# Designing a minibinder for an anti-sigma factor antagonist

The target is the anti-sigma factor antagonist from Xylanibacillus composti.

Target sequence: MKQVKFQVRTEETEQKITIVAEGELDLSTAPKLTEVIGQSVGRTDKLLEMDLGALQYIDSTGLGVMISMLKERDRLNAGVAISNIPPKIKRLFDITGVSRFLGGSRQ

Starting binder sequence: MDEIEELMEELREYIRSLPPDEALQMVKRFILLDSRNYREELAEIEKSEESREARERAEERYKENLRFHLKILKEMQ

The two are predicted to dock like this:
């Protein structure tokens, strides 16, 4: 009946830390993602990757979390990427202008 | 509560980092995105014959997001 479970986990290799987000990311679940990002965002020795392949829903607060992560990594001069963006969610990134920060900001 | 307040502060900092006209447009786009999501949720609820409770949850999500962004707009002016 209720399918709004949000899960987040991290995976770490020698080269990167990957945060995997699954389910629905909205105002009620965004704090969970922010907490996990906060545990990793300062690790400037590795690329920080956000994997959205299992994300089913995102709203403006979830987009804000993505932007905050990107801004902080930029401030730290550290590598960041968002990967596996589902097509529906990619359209939302494009509509809001967030994709400018994803596609070209790290060259 | 405290977690949502921290999120709100992070978004304010991002929006303040933009030129003023871009900041306003970003908040407008956020509001439009949430409105679009709300309409899509209502359409899916109608097709699935889900309960009044599902409609109320979708409305609450939209209202909370709108309140969030209206507060940002007020603080910009």
């Amino acid at each position: 009946m209720k399918q709004v479970k949000f899960q987040v986990r991290t995976e770490e290799t020698e080269q990167k830390i990957t945060i995997v987000a699954e389910g629905e990311l909205d105002l009620s679940t965004a704090p969970k993602l922010t907490e996990v990002i906060g545990q990793s965002v300062g690790r400037t020795d590795k690329l920080l990757e956000m994997d959205l392949g299992a994300l089913q829903y995102i709203d403006s607060t979830g987009l804000g979390v993505m932007i905050s992560m990107l801004k902080e990594r930029d401030r730290l001069n550290a590598g960041v990427a968002i990967s596996n963006i589902p097509p529906k969610i990619k359209r939302l990134f494009d509509i809001t202008g967030v994709s400018r920060f994803l596609g070209g900001s790290r060259q | 509560m405290d977690e949502i307040e921290e999120l709100m502060e992070e978004l304010r900092e991002y929006i303040r980092s933009l030129p003023p006209d871009e900041a306003l447009q970003m908040v407008k786009r956020f509001i439009l995105l949430d409105s679009r999501n709300y309409r899509e949720e209502l359409a899916e609820i109608e097709k699935s014959e889900e309960s009044r409770e599902a409609r109320e949850r979708a409305e609450e999500r939209y209202k909370e997001n709108l309140r969030f962004h209206l507060k940002i707009l007020k603080e910009m002016q």

All structures and binding effects described here are inferred by computation rather than observed in experiments.

## Design 1

Binder Asp34 hydrogen-bonds to target Ser60, and binder Phe68 rests against target Leu27. Are proline in place of Asp34 and isoleucine in place of Phe68 likely to hurt the interaction?

Prediction: Yes, badly, and no reliable binding arrangement emerges. Proline probably disturbs the second helix while removing aspartate's hydrogen bonds. The starting binder remains the incumbent, the best design so far.

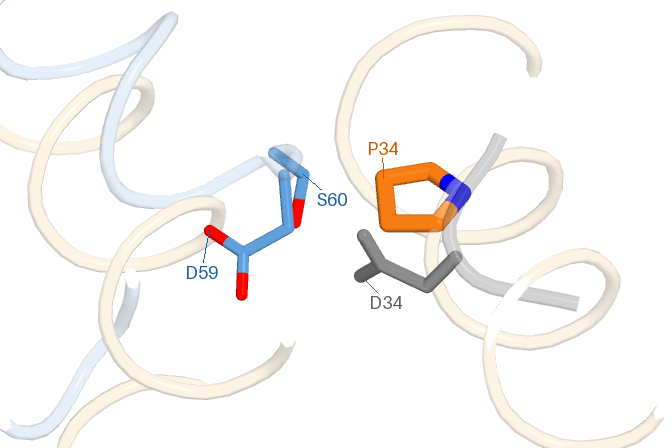
Proline in place of Asp34, overlaid on the earlier pose near target Asp59 and Ser60, with the old side chain gray, the new orange and target residues blue. These views use one predicted model apiece and draw its polar contacts as dashes; the text counts only contacts that most of the models share.

## Design 2

Binder Leu11 touches target Gly64, Phe30 touches target Ser60 and Ile67, and His69 hydrogen-bonds to that serine. Is binding worse with isoleucine in place of Leu11, lysine in place of Phe30 and phenylalanine in place of His69?

Prediction: Yes, far worse, with no dependable pose. Burying lysine's charge beside target Ile67 is one plausible cause.

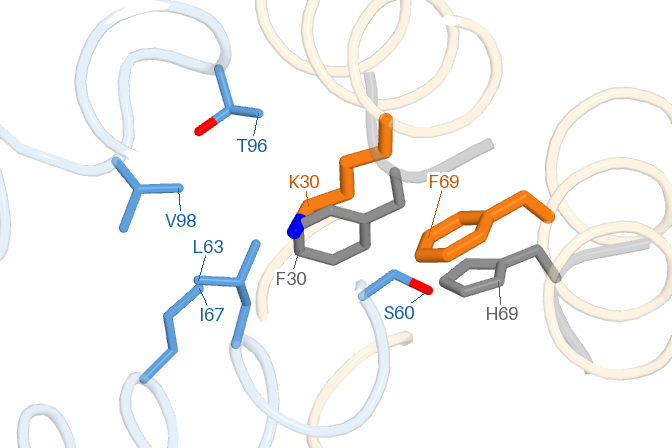
Lysine in place of Phe30 and phenylalanine in place of His69, near target Ser60 and Ile67.

## Design 3

In the binder's first helix, Leu11 meets target Gly64, and Tyr14 meets target Ile67 and Lys71. How is binding affected by phenylalanine in place of Leu11 and histidine in place of Tyr14?

Prediction: Hardly at all, so the incumbent stays. Both positions keep their partners, adding target Thr61 and Phe101 respectively. Extra contacts apparently do not guarantee a gain.

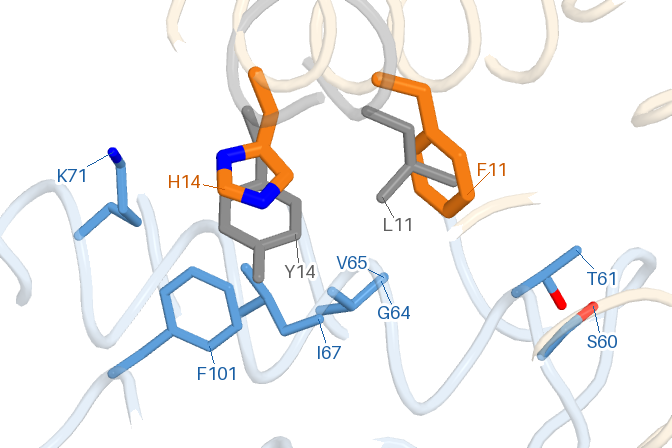
Histidine in place of Tyr14 and phenylalanine in place of Leu11, near target Gly64, Ile67 and Phe101.

## Design 4

Binder Met26 has no steady partner, Leu33 nestles among target Asp59, Leu63, Leu92 and Thr96, and binder Asn65 hydrogen-bonds to target Asp59. Would leucine in place of Met26, tyrosine in place of Leu33 and leucine in place of Asn65 loosen the grip?

Prediction: No, it stays about the same, and none is kept. Leu26 reaches target Phe101, Tyr33 hydrogen-bonds to target Ile58's backbone, and Leu65 touches target Leu27 and Asp59. Hydrogen bonds lost at binder positions 61 and 65 may offset these gains.

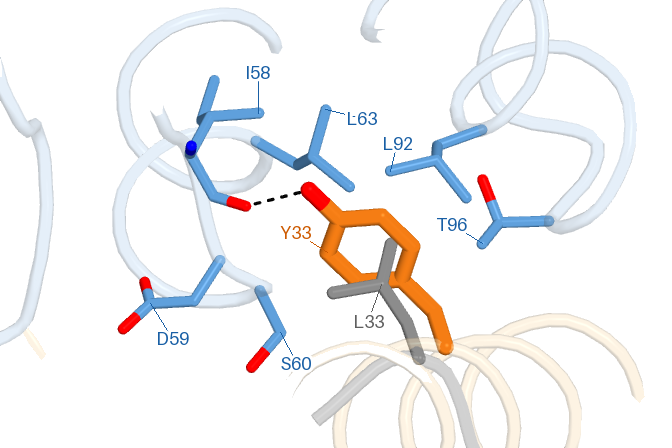
Tyrosine in place of Leu33, near target Ile58, Leu63 and Leu92.

## Design 5

Binder Leu18 sits in a loop without steady target contact, while Leu33 faces the patch around target Leu63 and Leu92. Is phenylalanine in place of Leu18, with isoleucine in place of Leu33, an upgrade?

Prediction: Yes, and this becomes the incumbent. Phe18 reaches target Phe101, while Ile33 keeps leucine's partners and adds target Ser60 and Ile95. Fuller hydrophobic packing probably helps, though neither mutation can be credited alone.

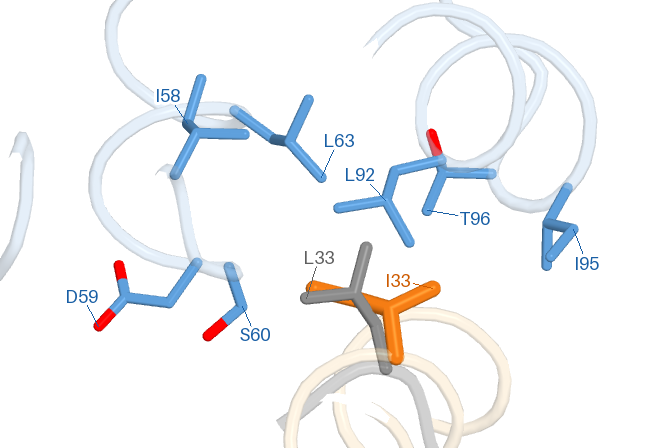
Isoleucine in place of Leu33, near target Leu63, Leu92 and Ile95.

## Design 6

Binder Leu11 now touches target Thr61 and Gly64, and Phe30 spans target Ser60, Ile67 and Thr96. Are phenylalanine in place of Leu11 and methionine in place of Phe30 likely to hurt?

Prediction: Yes, they likely do. Phe11 keeps only target Gly64, and Met30 only target Ser60. Since Design 3 tolerates Phe11, losing the ring at position 30 is the likelier cause.

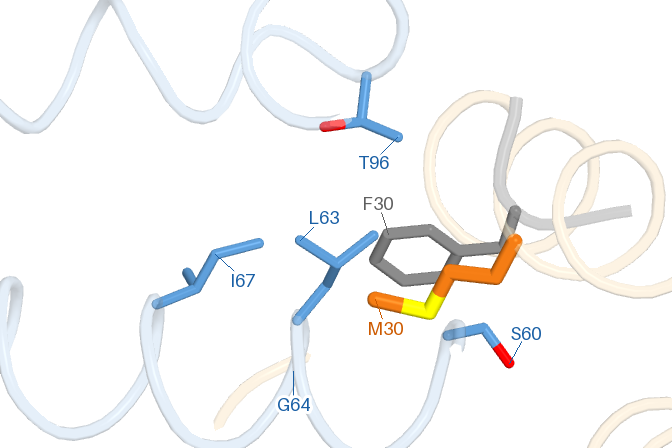
Methionine in place of Phe30, near target Ser60, Ile67 and Thr96.

## Design 7

Binder Glu41 lies against target Tyr57, and Glu64 grazes target Leu27. Is a variant with asparagine in place of Glu41 and leucine in place of Glu64 worse than the incumbent?

Prediction: Yes, much worse. Leu64 settles against target Leu27, but Asn41 disengages and binder Glu40 loses its salt bridge to target Lys88. Such losses may outweigh the added packing.

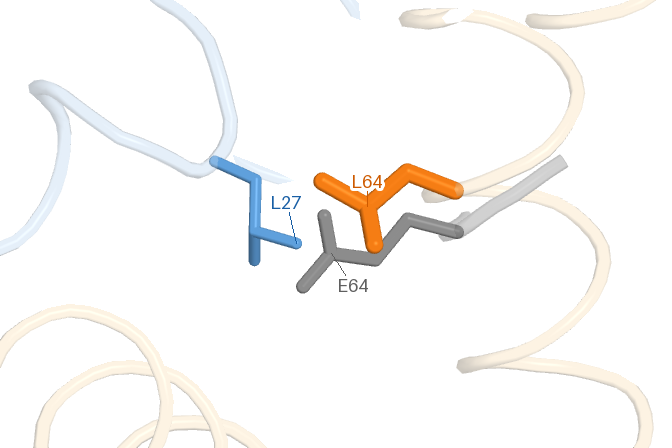
Leucine in place of Glu64, beside target Leu27.

## Design 8

Binder Leu7 covers target Ala30 and Pro31, binder Leu32 brushes target Ile95, and binder Arg36 sits near the similarly charged target Arg91. How is binding affected by arginine in place of Leu7, phenylalanine in place of Leu32 and asparagine in place of Arg36?

Prediction: Very negatively. Arg7 retains only target Pro31, and the other two make no steady contact. Placing charge on a nonpolar patch may cost more than relieving repulsion gains.

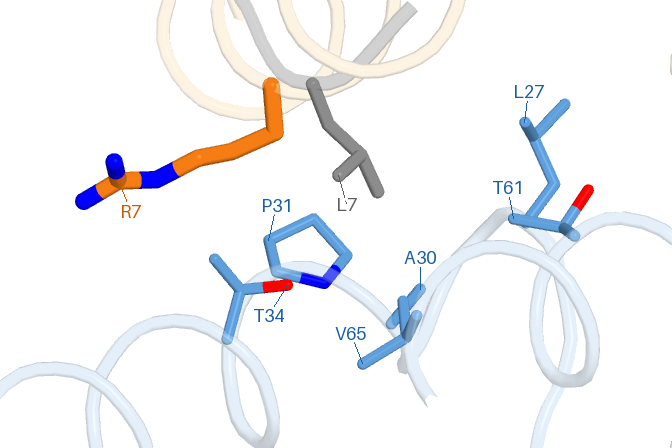
Arginine in place of Leu7, near target Ala30 and Pro31.

## Design 9

Binder Phe30 bridges target Ser60, Ile67 and Thr96, while Glu64 just reaches target Leu27. Would leucine in place of Phe30 and glycine in place of Glu64 weaken the grip?

Prediction: Yes, it loosens. The binder shifts, with Leu30 meeting target Leu92, Ile95 and Thr96. The ring may help set the pose, and glycine may destabilize the third helix.

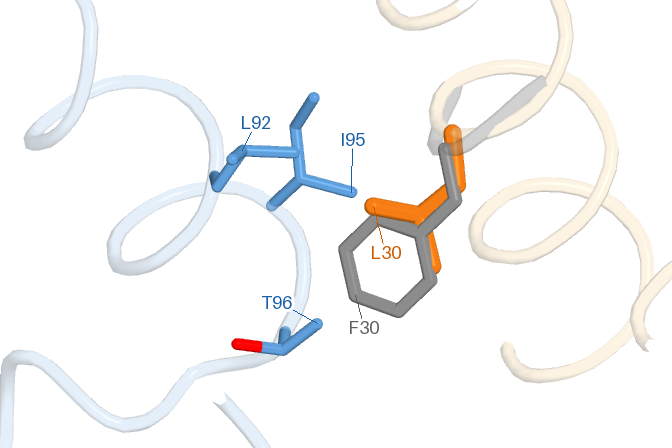
Leucine in place of Phe30, near target Leu92, Ile95 and Thr96, with the old binder overlaid on the new pose.

## Design 10

Binder Ile33 fills the patch around target Leu63, Asp34 hydrogen-bonds to target Ser60, and Glu41 touches target Tyr57. Are asparagine in place of Ile33 and phenylalanine in place of both Asp34 and Glu41 an upgrade?

Prediction: No, a steep downgrade, without a trustworthy pose. The chemistry seems reversed: a polar group faces hydrophobic residues, and a nonpolar ring faces a hydrogen-bonding site.

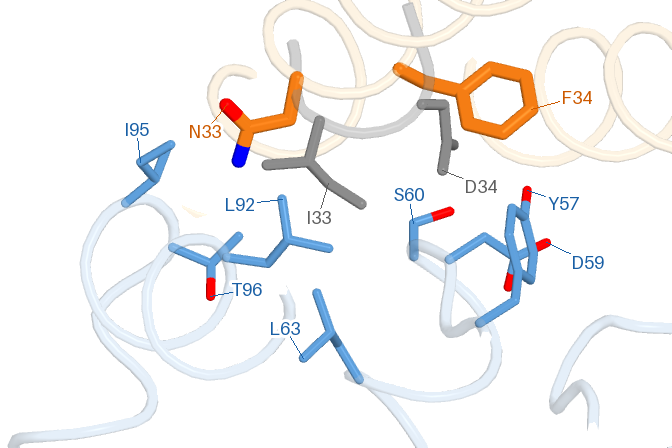
Asparagine in place of Ile33 and phenylalanine in place of Asp34, overlaid on the earlier pose near target Ser60 and Leu63.

## Design 11

Binder Arg36 lies near target Arg91, while Arg61 forms salt bridges with target Glu24 and Asp26 and hydrogen-bonds to target Tyr57. Is lysine in place of both Arg36 and Arg61 likely to hurt?

Prediction: Yes, severely. Lys36 has no steady partner, and Lys61 holds only target Asp26. Lysine's single amino group probably cannot span the partners that arginine's broad guanidinium group reaches.

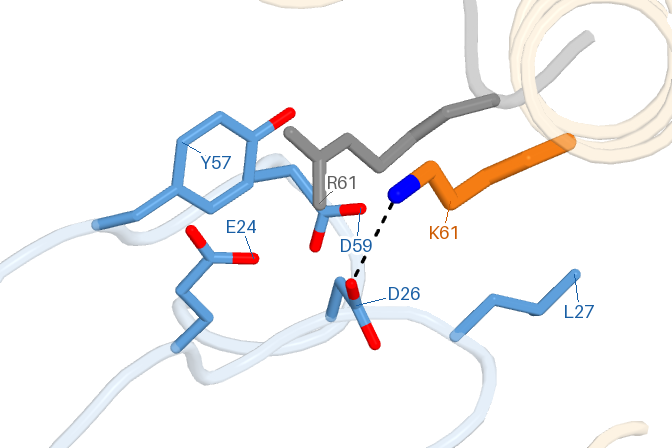
Lysine in place of Arg61, near target Glu24, Asp26 and Tyr57.

## Design 12

Binder Leu7 touches target Ala30 and Pro31, binder Leu24 has no steady partner, and Phe30 meets target Ser60, Ile67 and Thr96. Is binding worse with methionine in place of Leu7, tyrosine in place of Leu24 and leucine in place of Phe30?

Prediction: Yes, far worse. Met7 meets target Ala30 and Val65, Tyr24 stays unengaged, and Leu30 moves onto target Ile95 and Thr96. The pose shifts as in Design 9, casting suspicion on their shared Leu30.

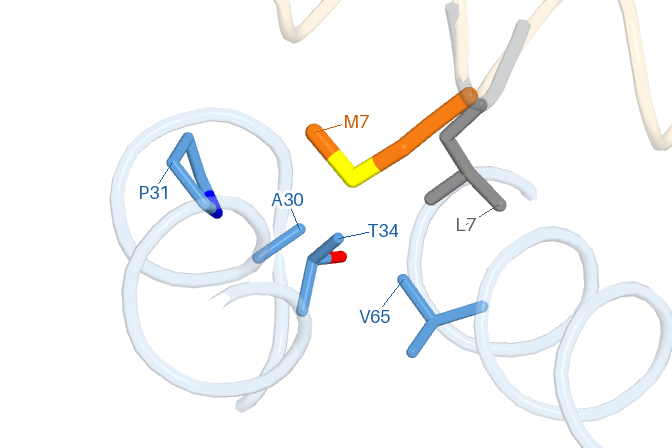
Methionine in place of Leu7, near target Ala30 and Val65, with the old binder overlaid on the new pose.

## Design 13

In the binder's second helix, Arg29 leans on target Thr96 and Glu41 on target Tyr57. How is binding affected by lysine in place of Arg29 and histidine in place of Glu41?

Prediction: It suffers greatly. Lys29 touches target Ile95 and Thr96, but His41 disengages, and binder Ile33 loses target Ser60 and Leu63. Disturbed central packing may be responsible.

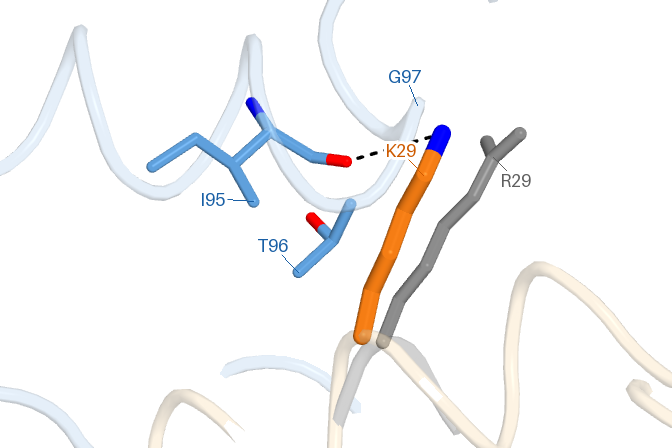
Lysine in place of Arg29, near target Ile95 and Thr96.

## Design 14

Binder Asp34 hydrogen-bonds to target Ser60, and Arg61 engages target Glu24, Asp26 and Tyr57. Would the binder lose grip with leucine in place of Asp34 and valine in place of Arg61?

Prediction: Yes, drastically, and no convincing pose remains. The likely reason is that neither nonpolar side chain can replace those hydrogen bonds or salt bridges.

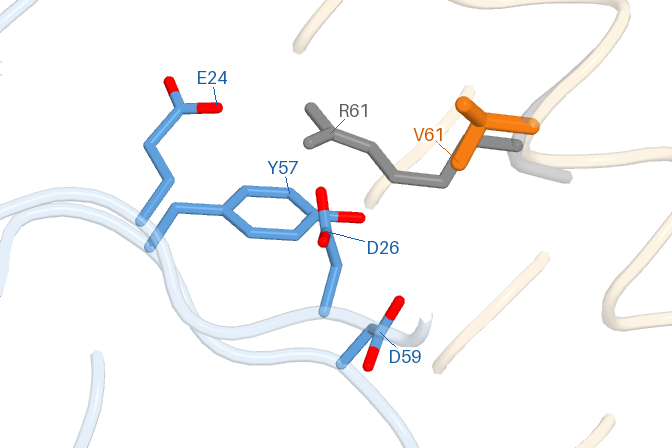
Valine in place of Arg61, overlaid on the earlier pose near target Glu24, Asp26 and Tyr57.

## Design 15

Binder Leu7 contacts target Ala30 and Pro31, Tyr14 contacts target Ile67, Ser68 and Lys71, and binder Met26 lacks a steady partner. Are methionine in place of Leu7 and leucine in place of both Tyr14 and Met26 an upgrade?

Prediction: Yes, a large one, and this becomes the incumbent. Met7 adds target Leu27, Thr34 and Val65, Leu14 adds target Gly64, and Leu26 and binder Phe18 both reach target Ile67. Together, flexible methionine and compact leucines seem to fit this largely nonpolar face more closely.

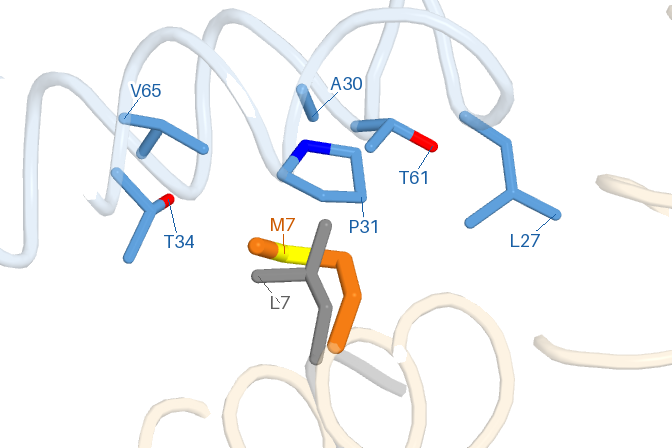
Methionine in place of Leu7, near target Leu27, Thr34 and Val65.

## Design 16

Binder Phe18 now touches target Ile67, Lys71 and Phe101, Arg61 holds target Glu24, Asp26 and Tyr57, and Glu64 meets target Leu27. Are lysine in place of both Phe18 and Arg61 and asparagine in place of Glu64 likely to hurt?

Prediction: Yes, binding weakens. Lys18 only grazes target Ile67, Lys61 skims target Asp26 and Tyr57, and Asn64 disengages. Lost packing and salt bridges probably both contribute.

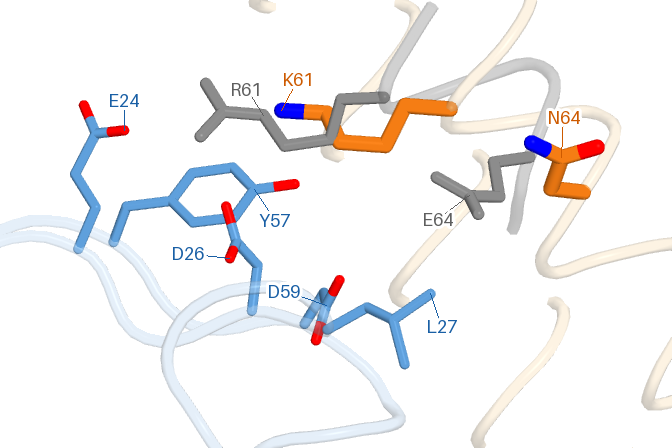
Lysine in place of Arg61 and asparagine in place of Glu64, near target Asp26, Leu27 and Tyr57.

## Design 17

Binder Arg39 has no steady partner, and Glu41 now only brushes target Tyr57. Is a variant with glutamate in place of Arg39 and asparagine in place of Glu41 worse than the incumbent?

Prediction: No, they are comparable, and the incumbent stays. Glu39 remains unengaged and Asn41 still brushes target Tyr57, suggesting that both positions are peripheral here.

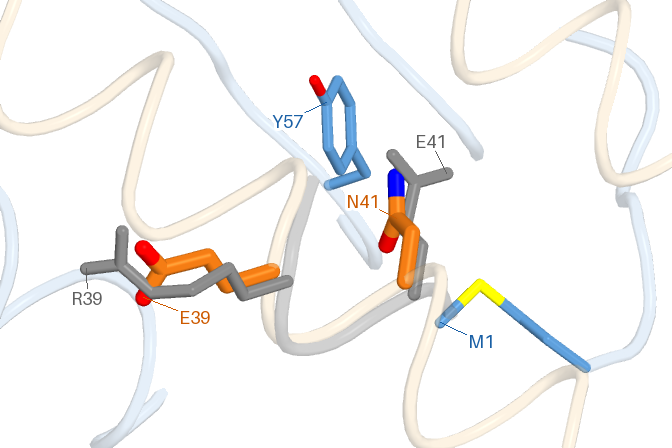
Asparagine in place of Glu41 and glutamate in place of Arg39, with target Met1 and Tyr57.

## Design 18

Binder Ile15 makes no steady target contact, while Phe30 still spans target Ser60, Ile67 and Thr96. How is binding affected by phenylalanine in place of Ile15 and leucine in place of Phe30?

Prediction: Very negatively. Phe15 finds no partner, and Leu30 touches only target Ser60 and Leu63. Leucine again seems too small to cover the ring's site.

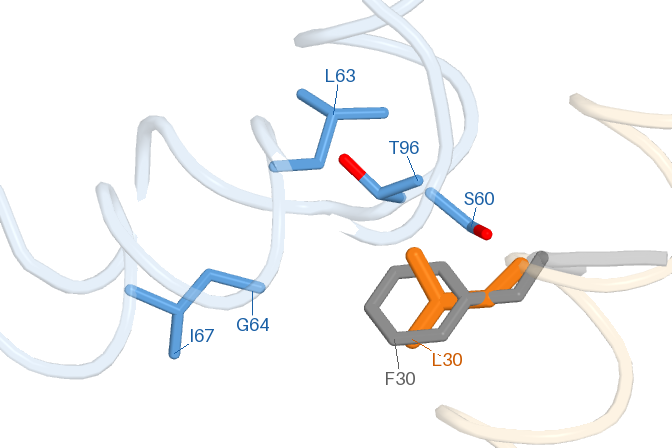
Leucine in place of Phe30, near target Ser60, Leu63 and Ile67.

## What this target wants from a binder

The best overall is Design 15, which includes the mutations of Design 5 and is predicted to bind far better than the start.

Final binder sequence: MDEIEEMMEELRELIRSFPPDEALQLVKRFILIDSRNYREELAEIEKSEESREARERAEERYKENLRFHLKILKEMQ

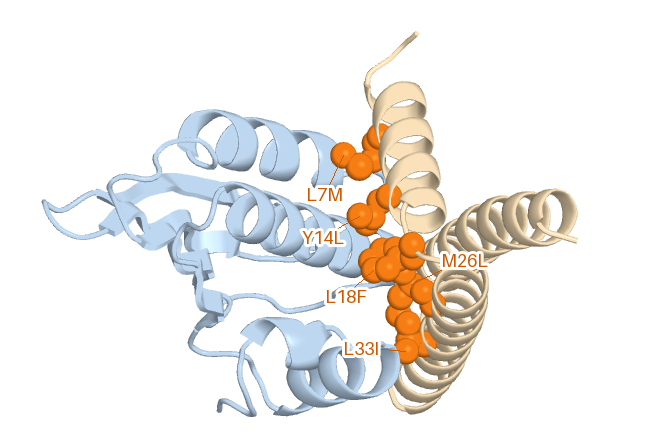
The final complex, with the target pale blue, the binder pale orange and side chains that differ from the start as orange spheres.

The predictions favor broad hydrophobic coverage: binder Met7 near target Pro31 and Val65, binder Leu14, Phe18 and Leu26 around target Ile67, and binder Ile33 against target Leu63, Leu92 and Ile95. These mutations arrive in groups, so their individual contributions are uncertain. Binder position 30 appears to need its aromatic ring, since every design replacing it fares worse.

The predictions also favor keeping two polar anchors: binder Asp34, hydrogen-bonded to target Ser60, and binder Arg61, linking target Glu24, Asp26 and Tyr57. They disfavor designs that make these anchors nonpolar, treat lysine as equivalent to arginine, or put charged or strongly polar side chains at binder positions 7, 18, 30 or 33.